The target was a bacterial DUF2249 domain-containing protein.

Target sequence: MGVRADRPAALTSVTPRHLTLDVRGMEPPEPLERVLETIGDFRPGDTLRLVIDCEPRPLFRILAQNGYAWRVDPGTSSRFEITIGVRDDAGEPQR

Starting nanobody, numbered sequentially along the chain: EVQLVESGGGVVQPGGSLRLSCVASRIRYRLYFTAWYRQTPGNQRDWLATIGGAREPKYADSVKGRFTVSRDNAKNTVYLQMNSLRPEDTALYYCRDNVYGYWGQGTLVTVSS

Computed backbone of the complex, before any changes:
């Protein structure tokens, strides 16, 4: 009878992943491919912090088309840090 | 350029099942963001299902509950499991890459009594 305080938290929730990917020094198309591999199975709440020295414009088009949102910031040690996550309306079908 | 290749089409009786497969012609091209369509003669391609990216799989109302899209990342293959097939499901089935919009040549499914 009593409350079971020993129940593992993992059985009641899924913890979001907060990943970092540094693509400095990689040659195209490797940075794009590594990003897509990392975010391809993202769930709401998961994030990727992308460390990069150029602004990856082809990536942004793909992110917008596939249910992601992003924010570009100045990097701590790089020119840019780009935070990528699931967009609020990502449940809508791709047409 | 990348070519998508569908397979697994064939002739089945009403109520039957088929599993279609979609692969890319380049082994390094990952199929994380893929959709299935079908087309009957004289009509536009109809969207059926989408898998990948940040989204849960989504289905057109006409196939919801009967068709299931899935992905095997180890084999880099996207599947369409089609159950409870009906004569109106007879069509040419295509997969489409949602990153760059590549298409395959299609695989024919015929549902006949």
């Amino acid at each position: 009878m009593g409350v079971r305080a020993d129940r593992p938290a993992a059985l009641t929730s899924v913890t979001p992943r907060h990943l970092t990917l540094d693509v400095r020094g990689m040659e195209p198309p490797e940075p794009l491919e590594r990003v897509l591999e990392t975010i391809g199975d993202f769930r709401p709440g998961d994030t990727l912090r992308l460390v990069i020295d150029c602004e990856p414009r082809p990536l942004f088009r793909i992110l917008a088309q596939n249910g992601y949102a992003w924010r570009v910031d100045p990097g701590t040690s790089s020119r840019f840090e780009i935070t990528i996550g699931v967009r609020d309306d990502a449940g809508e079908p791709q047409r | 350029e990348v070519q998508l290749v569908e397979s697994g089409g064939g002739v089945v009786q009403p109520g039957g099942s088929l599993r279609l497969s979609c692969v890319a012609s380049r082994i390094r091209y990952r199929l994380y963001f893929t959709a299935w369509y079908r087309q009957t003669p004289g009509n536009q391609r109809d969207w059926l299902a989408t898998i990948g990216g940040a989204r849960e799989p989504k289905y057109a109302d006409s196939v919801k509950g009967r068709f299931t899209v899935s992905r095997d990342n180890a084999k880099n293959t996207v599947y369409l499991q089609m159950n409870s097939l009906r004569p109106e499901d007879t069509a040419l089935y295509y997969c489409r890459d949602n990153v760059y919009g590549y298409w395959g040549q299609g695989t024919l499914v015929t549902v006949s009594s």

All structures and outcomes reported here were computed rather than measured, and they remain unverified predictions.

## Step 1: G53S

G53S, in the binder's CDR2, scored about level with the parent, here the starting design, and was not kept. The parent could not be placed reliably on the target. The new serine rested against target G40, but this contact brought no clear gain.

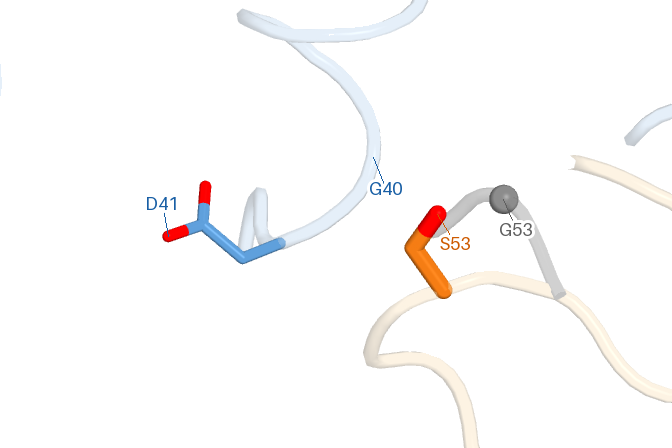
G53S near target G40 and D41, with the parent superposed on the new pose (old side chain gray, new one orange, target residues blue). Throughout, dashed lines are the polar contacts of just the one model drawn; the text counts only contacts that most of the models share.

## Step 2: F33N

F33N, in CDR1, was predicted to impair binding and was dropped. It replaced an aromatic ring with a small polar amide. Neither design had a dependable pose, so no contact could account for the decline.

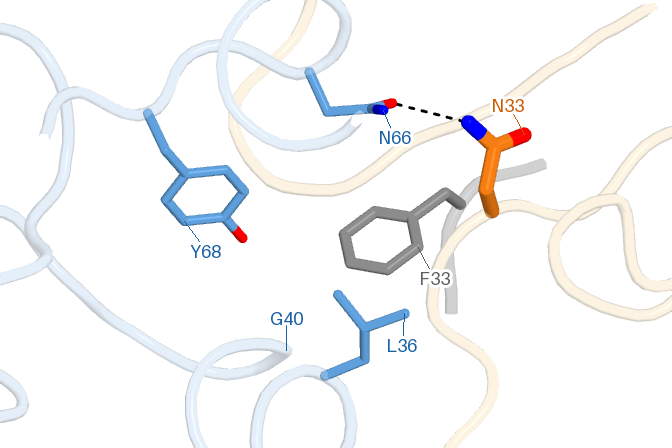
F33N with target L36, G40, N66 and Y68.

## Step 3: F33W+G53P+V99L

F33W+G53P+V99L ranked worse than the parent and was discarded. It enlarged hydrophobic side chains in CDR1 and CDR3 and restricted the CDR2 backbone. The binder's position remained uncertain, and the mutations' effects could not be separated.

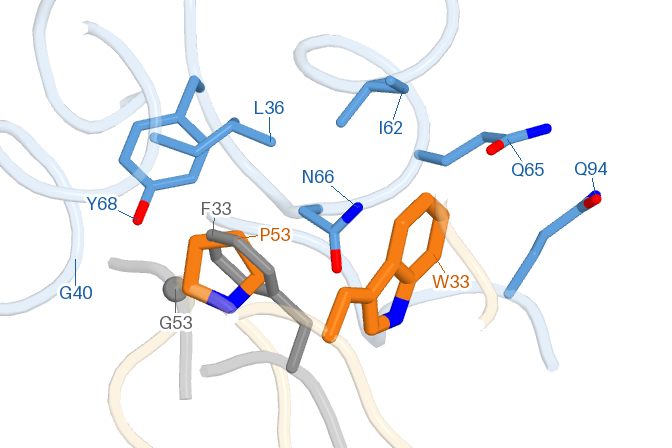
F33W and G53P with target L36, G40, I62 and N66.

## Step 4: Y32A+G53Y+R55K

With Y32A+G53Y+R55K, the modelled interaction got weaker, and the parent stayed. CDR1 lost an aromatic ring, while CDR2 gained one and kept its positive charge. No trustworthy pose emerged to explain the result.

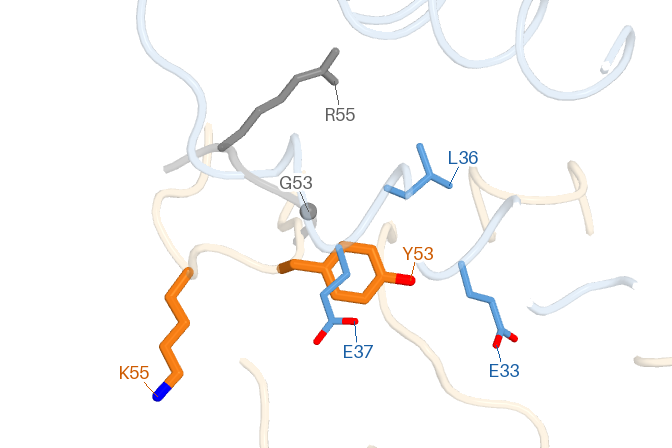
R55K and G53Y near target E33, L36 and E37, with the parent superposed on the new pose.

## Step 5: F33Y+G53A+R55M

F33Y+G53A+R55M was predicted to be tolerated, ranking about the same as the parent, which was retained. The mutations added a hydroxyl in CDR1, and added a methyl group and removed a charge in CDR2. The binding mode stayed unresolved.

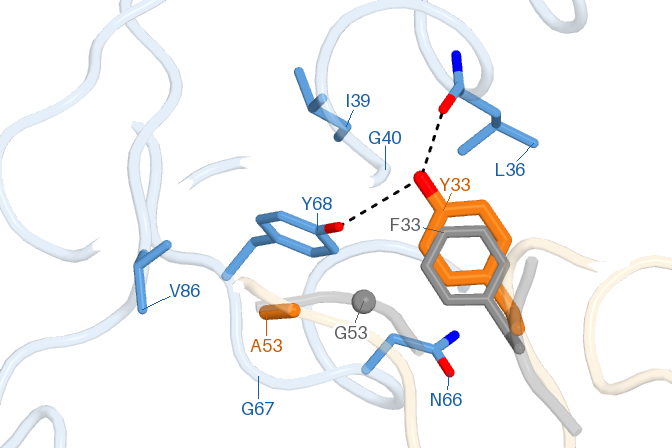
F33Y and G53A with target L36, G40, N66 and Y68.

## Step 6: F33M+G53E+V99I

F33M+G53E+V99I scored below the parent and was set aside. It put a flexible thioether in CDR1, an acid in CDR2 and a larger branched side chain in CDR3. None could be assigned reliable contacts.

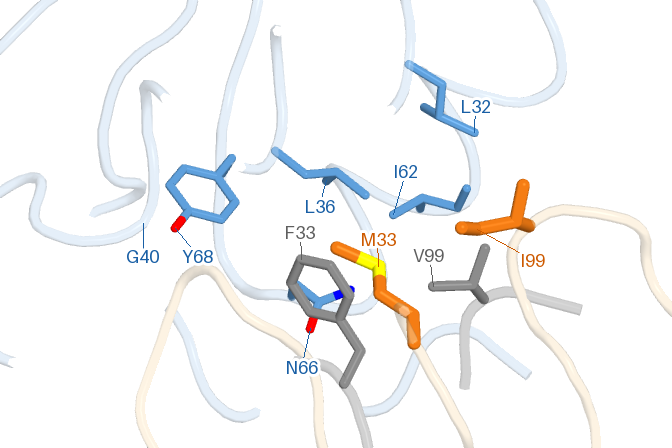
F33M and V99I with target L32, L36 and I62.

## Step 7: R55K

R55K alone left the ranking essentially unchanged and was not adopted. Lysine preserved the charge at this CDR2 position, and the pose remained uncertain. This suggested that the decline in step 4 involved the other mutations.

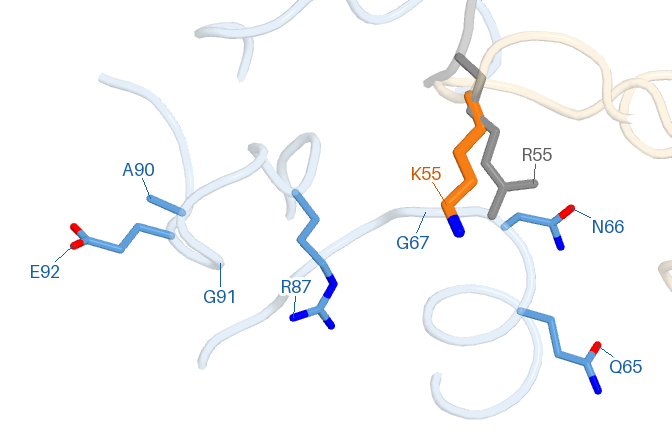
R55K with target Q65, N66, G67 and R87.

## Step 8: F33M+G53I+A54L

The combination F33M+G53I+A54L was predicted to be damaging and was not retained. It removed a CDR1 ring and gave two small CDR2 residues branched hydrophobic side chains. This added bulk did not produce a well-defined complex.

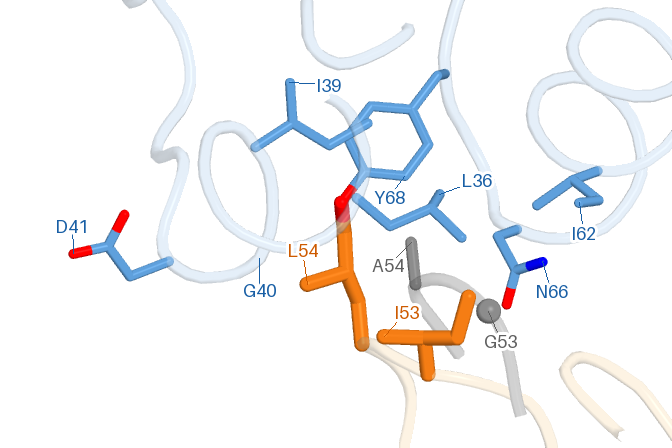
A54L and G53I near target L36, G40 and Y68, with the parent superposed on the new pose.

## Step 9: R30N

R30N ranked alongside the parent, which stayed in place. Exchanging a long, positive CDR1 side chain for a short, neutral one left the binder without a settled position, so the site's preferences could not be read.

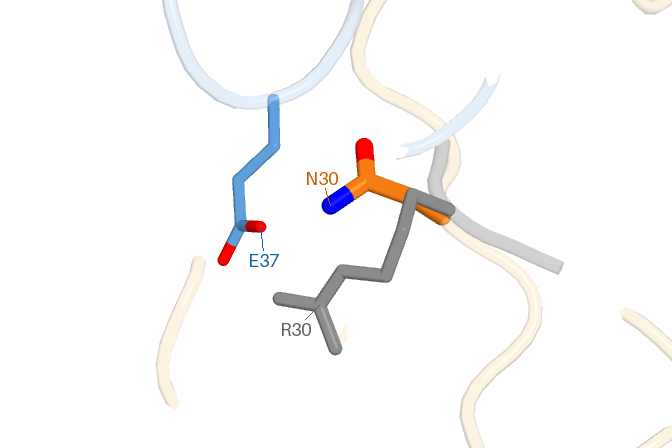
R30N with target E37.

## Step 10: F33H+T50V+G53L

F33H+T50V+G53L ranked worse and was dropped. CDR1 received a smaller, more polar ring, and CDR2 became more hydrophobic. The modelled placement was too uncertain to show why.

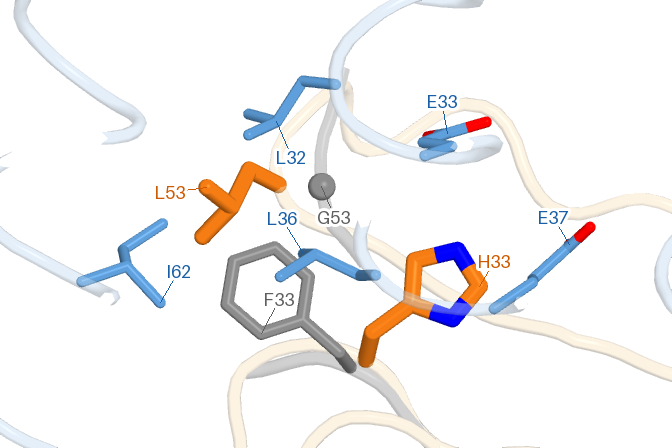
F33H and G53L near target L32, E33 and L36, with the parent superposed on the new pose.

## Step 11: R30Y+G53S+Y100L

R30Y+G53S+Y100L was predicted to impair binding, so the starting design remained the parent. No reliable contacts were available. Because G53S alone had been neutral, the loss probably involved the new ring in CDR1, the ring removed from CDR3, or both.

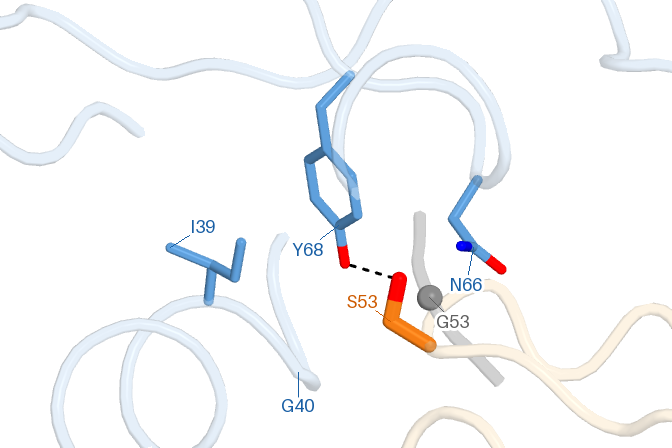
G53S with target I39, G40, N66 and Y68.

## Step 12: G52P

G52P was predicted to improve binding, and the variant became the parent. Where the earlier design had no dependable pose, the CDR2 proline now grazed target N66. So light a contact seemed unlikely to explain the gain alone. Glycine allows many backbone conformations and proline few, so the mutation may have held the loop in a shape that suited the target.

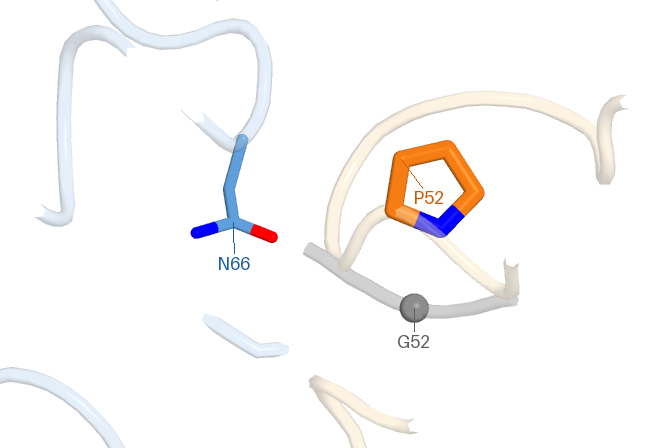
G52P beside target N66, with the parent superposed on the new pose.

## Step 13: N98E

N98E, in CDR3, scored above the parent and was carried forward with G52P. The asparagine had only brushed target Q65, and the glutamate made no persistent contact with the target. The interface grew elsewhere, as binder F33 settled against target G40 and binder V99 against target I62. The benefit therefore appeared indirect, perhaps an adjustment of the loops that brought hydrophobic side chains onto the target's helices.

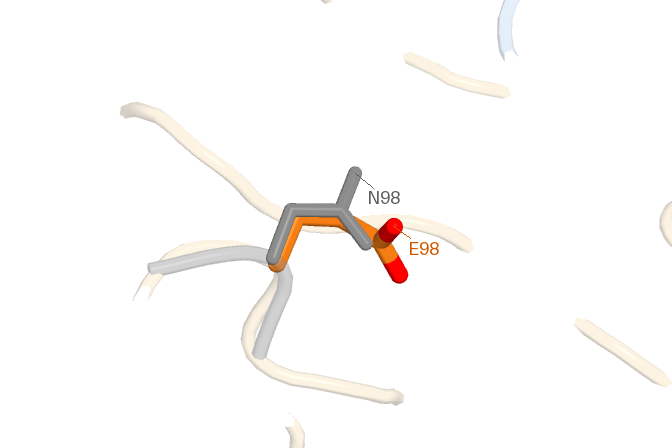
N98E, with no target residue near enough to be drawn.

## Step 14: F33W+G53P+A54Q

F33W+G53P+A54Q ranked far worse, and the parent was kept. In the parent, binder F33 lay against target L36, G40, N66 and Y68, while binder G53 lightly touched target G40, F42 and Y68. Binder A54 made a backbone hydrogen bond to target Y68 and contacted both that residue and V86.

The variant had no reliable pose. Tryptophan may have been too large for the space occupied by phenylalanine, or a second consecutive proline may have distorted CDR2. Glutamine also placed a polar group beside a largely hydrophobic surface. None of these causes was isolated.

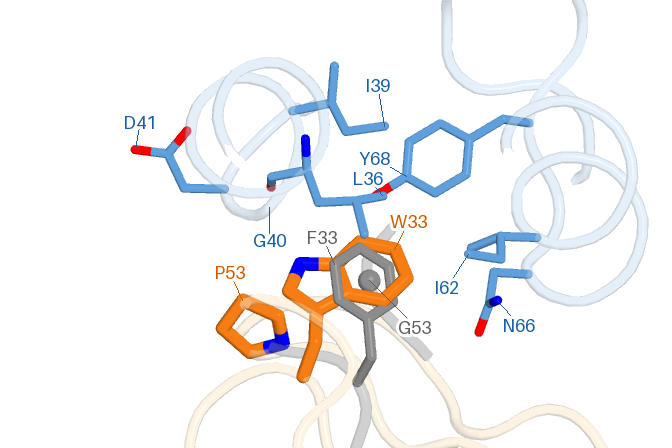
F33W and G53P with target L36, G40, N66 and Y68.

## Step 15: R28Y+A54N+R55K

The modelled interaction became much weaker with R28Y+A54N+R55K, which was discarded. In the parent's CDR1, R28 formed a salt bridge with target E37 and also contacted target E33 and R34, despite sharing the latter's charge. In CDR2, A54 sat against target Y68 and V86, and R55 just reached target G67 and R87.

The variant could no longer be placed with confidence. Tyrosine could not preserve the salt bridge, and asparagine, like glutamine in step 14, made position 54 polar. Either seemed a likelier cause than the conservative R55K, although its neutral result in step 7 came from a different parent.

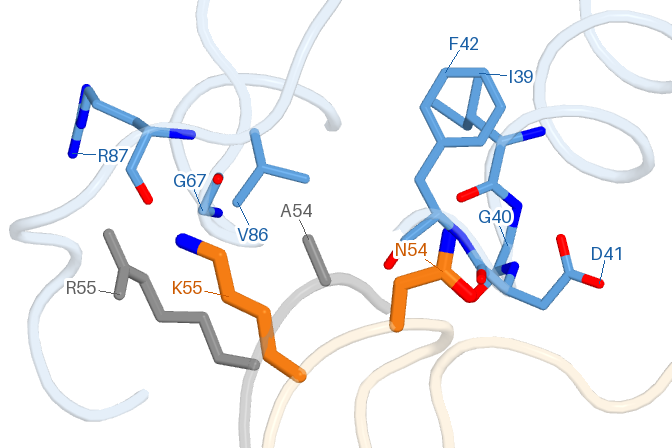
R55K and A54N near target G67, V86 and R87, with the variant superposed on the parent's pose.

## Step 16: R30K+Y32F+Y100F

R30K+Y32F+Y100F scored far above the parent and replaced it. Binder R30 had lacked a stable contact, whereas K30 lay against target E37 and G40. Binder Y32 had touched target G40 and D41, while F32 nestled among L36, I39, G40, I62, N66 and Y68. In CDR3, Y100 had contacted target L32 and hydrogen-bonded to E33. F100 gave up that bond and rested on target P29, L32 and E33.

The pose shifted as well. Binder F33 left target L36, G40 and Y68 and gained Q65, so F32 effectively took over its site. Binder P52 pressed more closely on target N66, and binder R26 formed a salt bridge with target E33. Burying a hydroxyl without a hydrogen-bond partner is costly, so removing it may have let ring 32 enter this mostly hydrophobic patch. The gain, however, could only be credited to the mutations together.

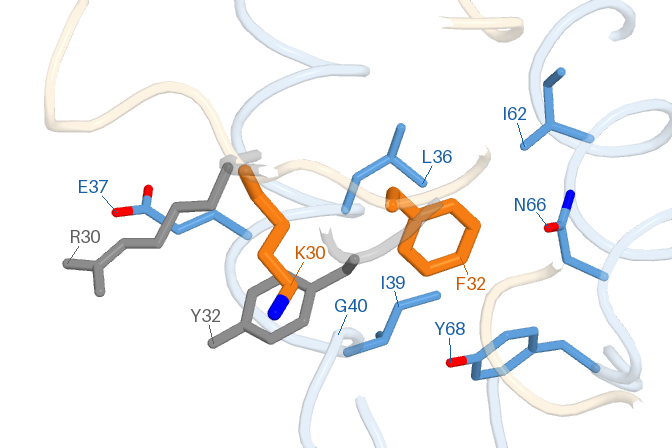
Y32F and R30K with target L36, E37, I39, G40, I62 and Y68.

## Step 17: F33Q+G53R+A54L

F33Q+G53R+A54L was predicted to be advantageous and was adopted. Binder F33 had leaned on target Q65 and N66, and Q33 instead made a backbone hydrogen bond to N66. R53 retained the glycine's backbone hydrogen bond to target N66, lay against that residue and G40, and added a hydrogen bond to the G40 backbone. L54 kept the alanine's main-chain pairing with target N66 and its contacts with Y68 and V86, though not G67.

Elsewhere, binder R28 gained contact with target E37. The R26 salt bridge was lost, as were the contacts of binder Y29 with target E33 and binder F32 with target I62.

Position 33 had probably become open to a polar residue once F32 filled the hydrophobic patch, and leucine plausibly suited the surface of Y68 and V86. A54L had also been part of the lower-ranked variant in step 8, so its value may have depended on the pose or on the accompanying mutations.

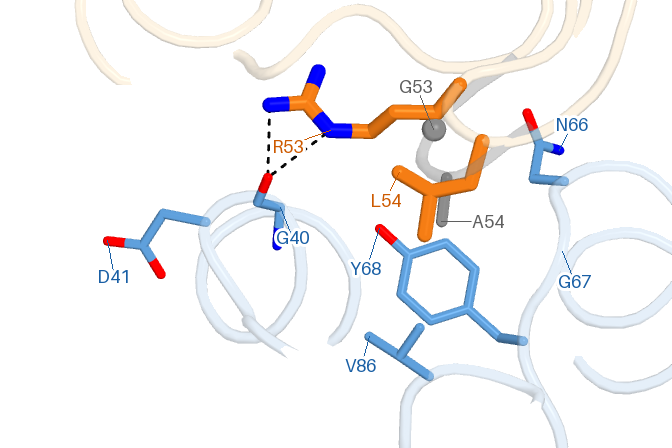
A54L and G53R with target G40, N66, Y68 and V86.

## The final design and the target's preferences

The best design overall carried R30K+Y32F+F33Q+G52P+G53R+A54L+N98E+Y100F. It ranked far better than the start and had a confidently predicted interface.

Final sequence: EVQLVESGGGVVQPGGSLRLSCVASRIRYKLFQTAWYRQTPGNQRDWLATIPRLREPKYADSVKGRFTVSRDNAKNTVYLQMNSLRPEDTALYYCRDEVFGYWGQGTLVTVSS

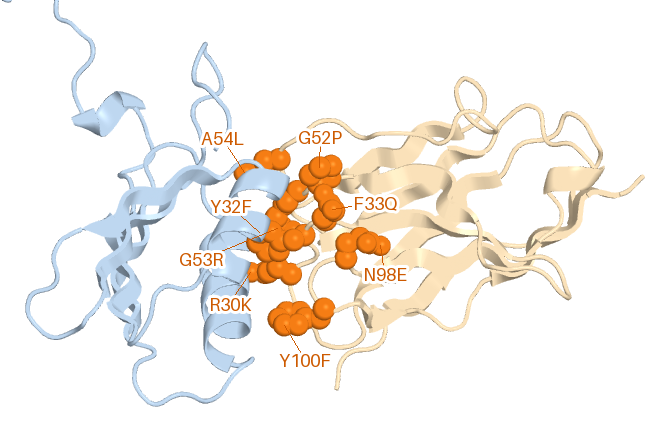
The whole final complex, with the target pale blue, the binder pale orange and side chains that differ from the start as orange spheres.

The predictions favored hydrophobic coverage of the target's helices. Binder F32 occupied the patch around target L36, I39, G40 and Y68, binder V99 covered target L36 and I62, and binder F100 lay over target P29 and L32. Phenylalanine was favored over tyrosine at 32 and 100, although only tested jointly with R30K.

Polar contacts bordered this core. Target N66 made hydrogen bonds involving backbone atoms with binder Q33, R53 and L54. Long, basic side chains suited the helix carrying target E37 and G40, where binder R28 touched E37 and binder K30 and R53 bonded to the target's backbone. Binder R55 contacted target N66 and G67, but lay near the like charge of R87. Proline at 52 and glutamate at 98 were each favored as single mutations, probably through loop shape, and position 54 suited a nonpolar residue facing target Y68 and V86.

The predictions disfavored combinations that paired tryptophan at 33 with proline at 53, placed a polar amide at 54, removed the ring at 32 or 100, or took the charge from 28. These cautions all came from combined mutations, so none was established for a single position.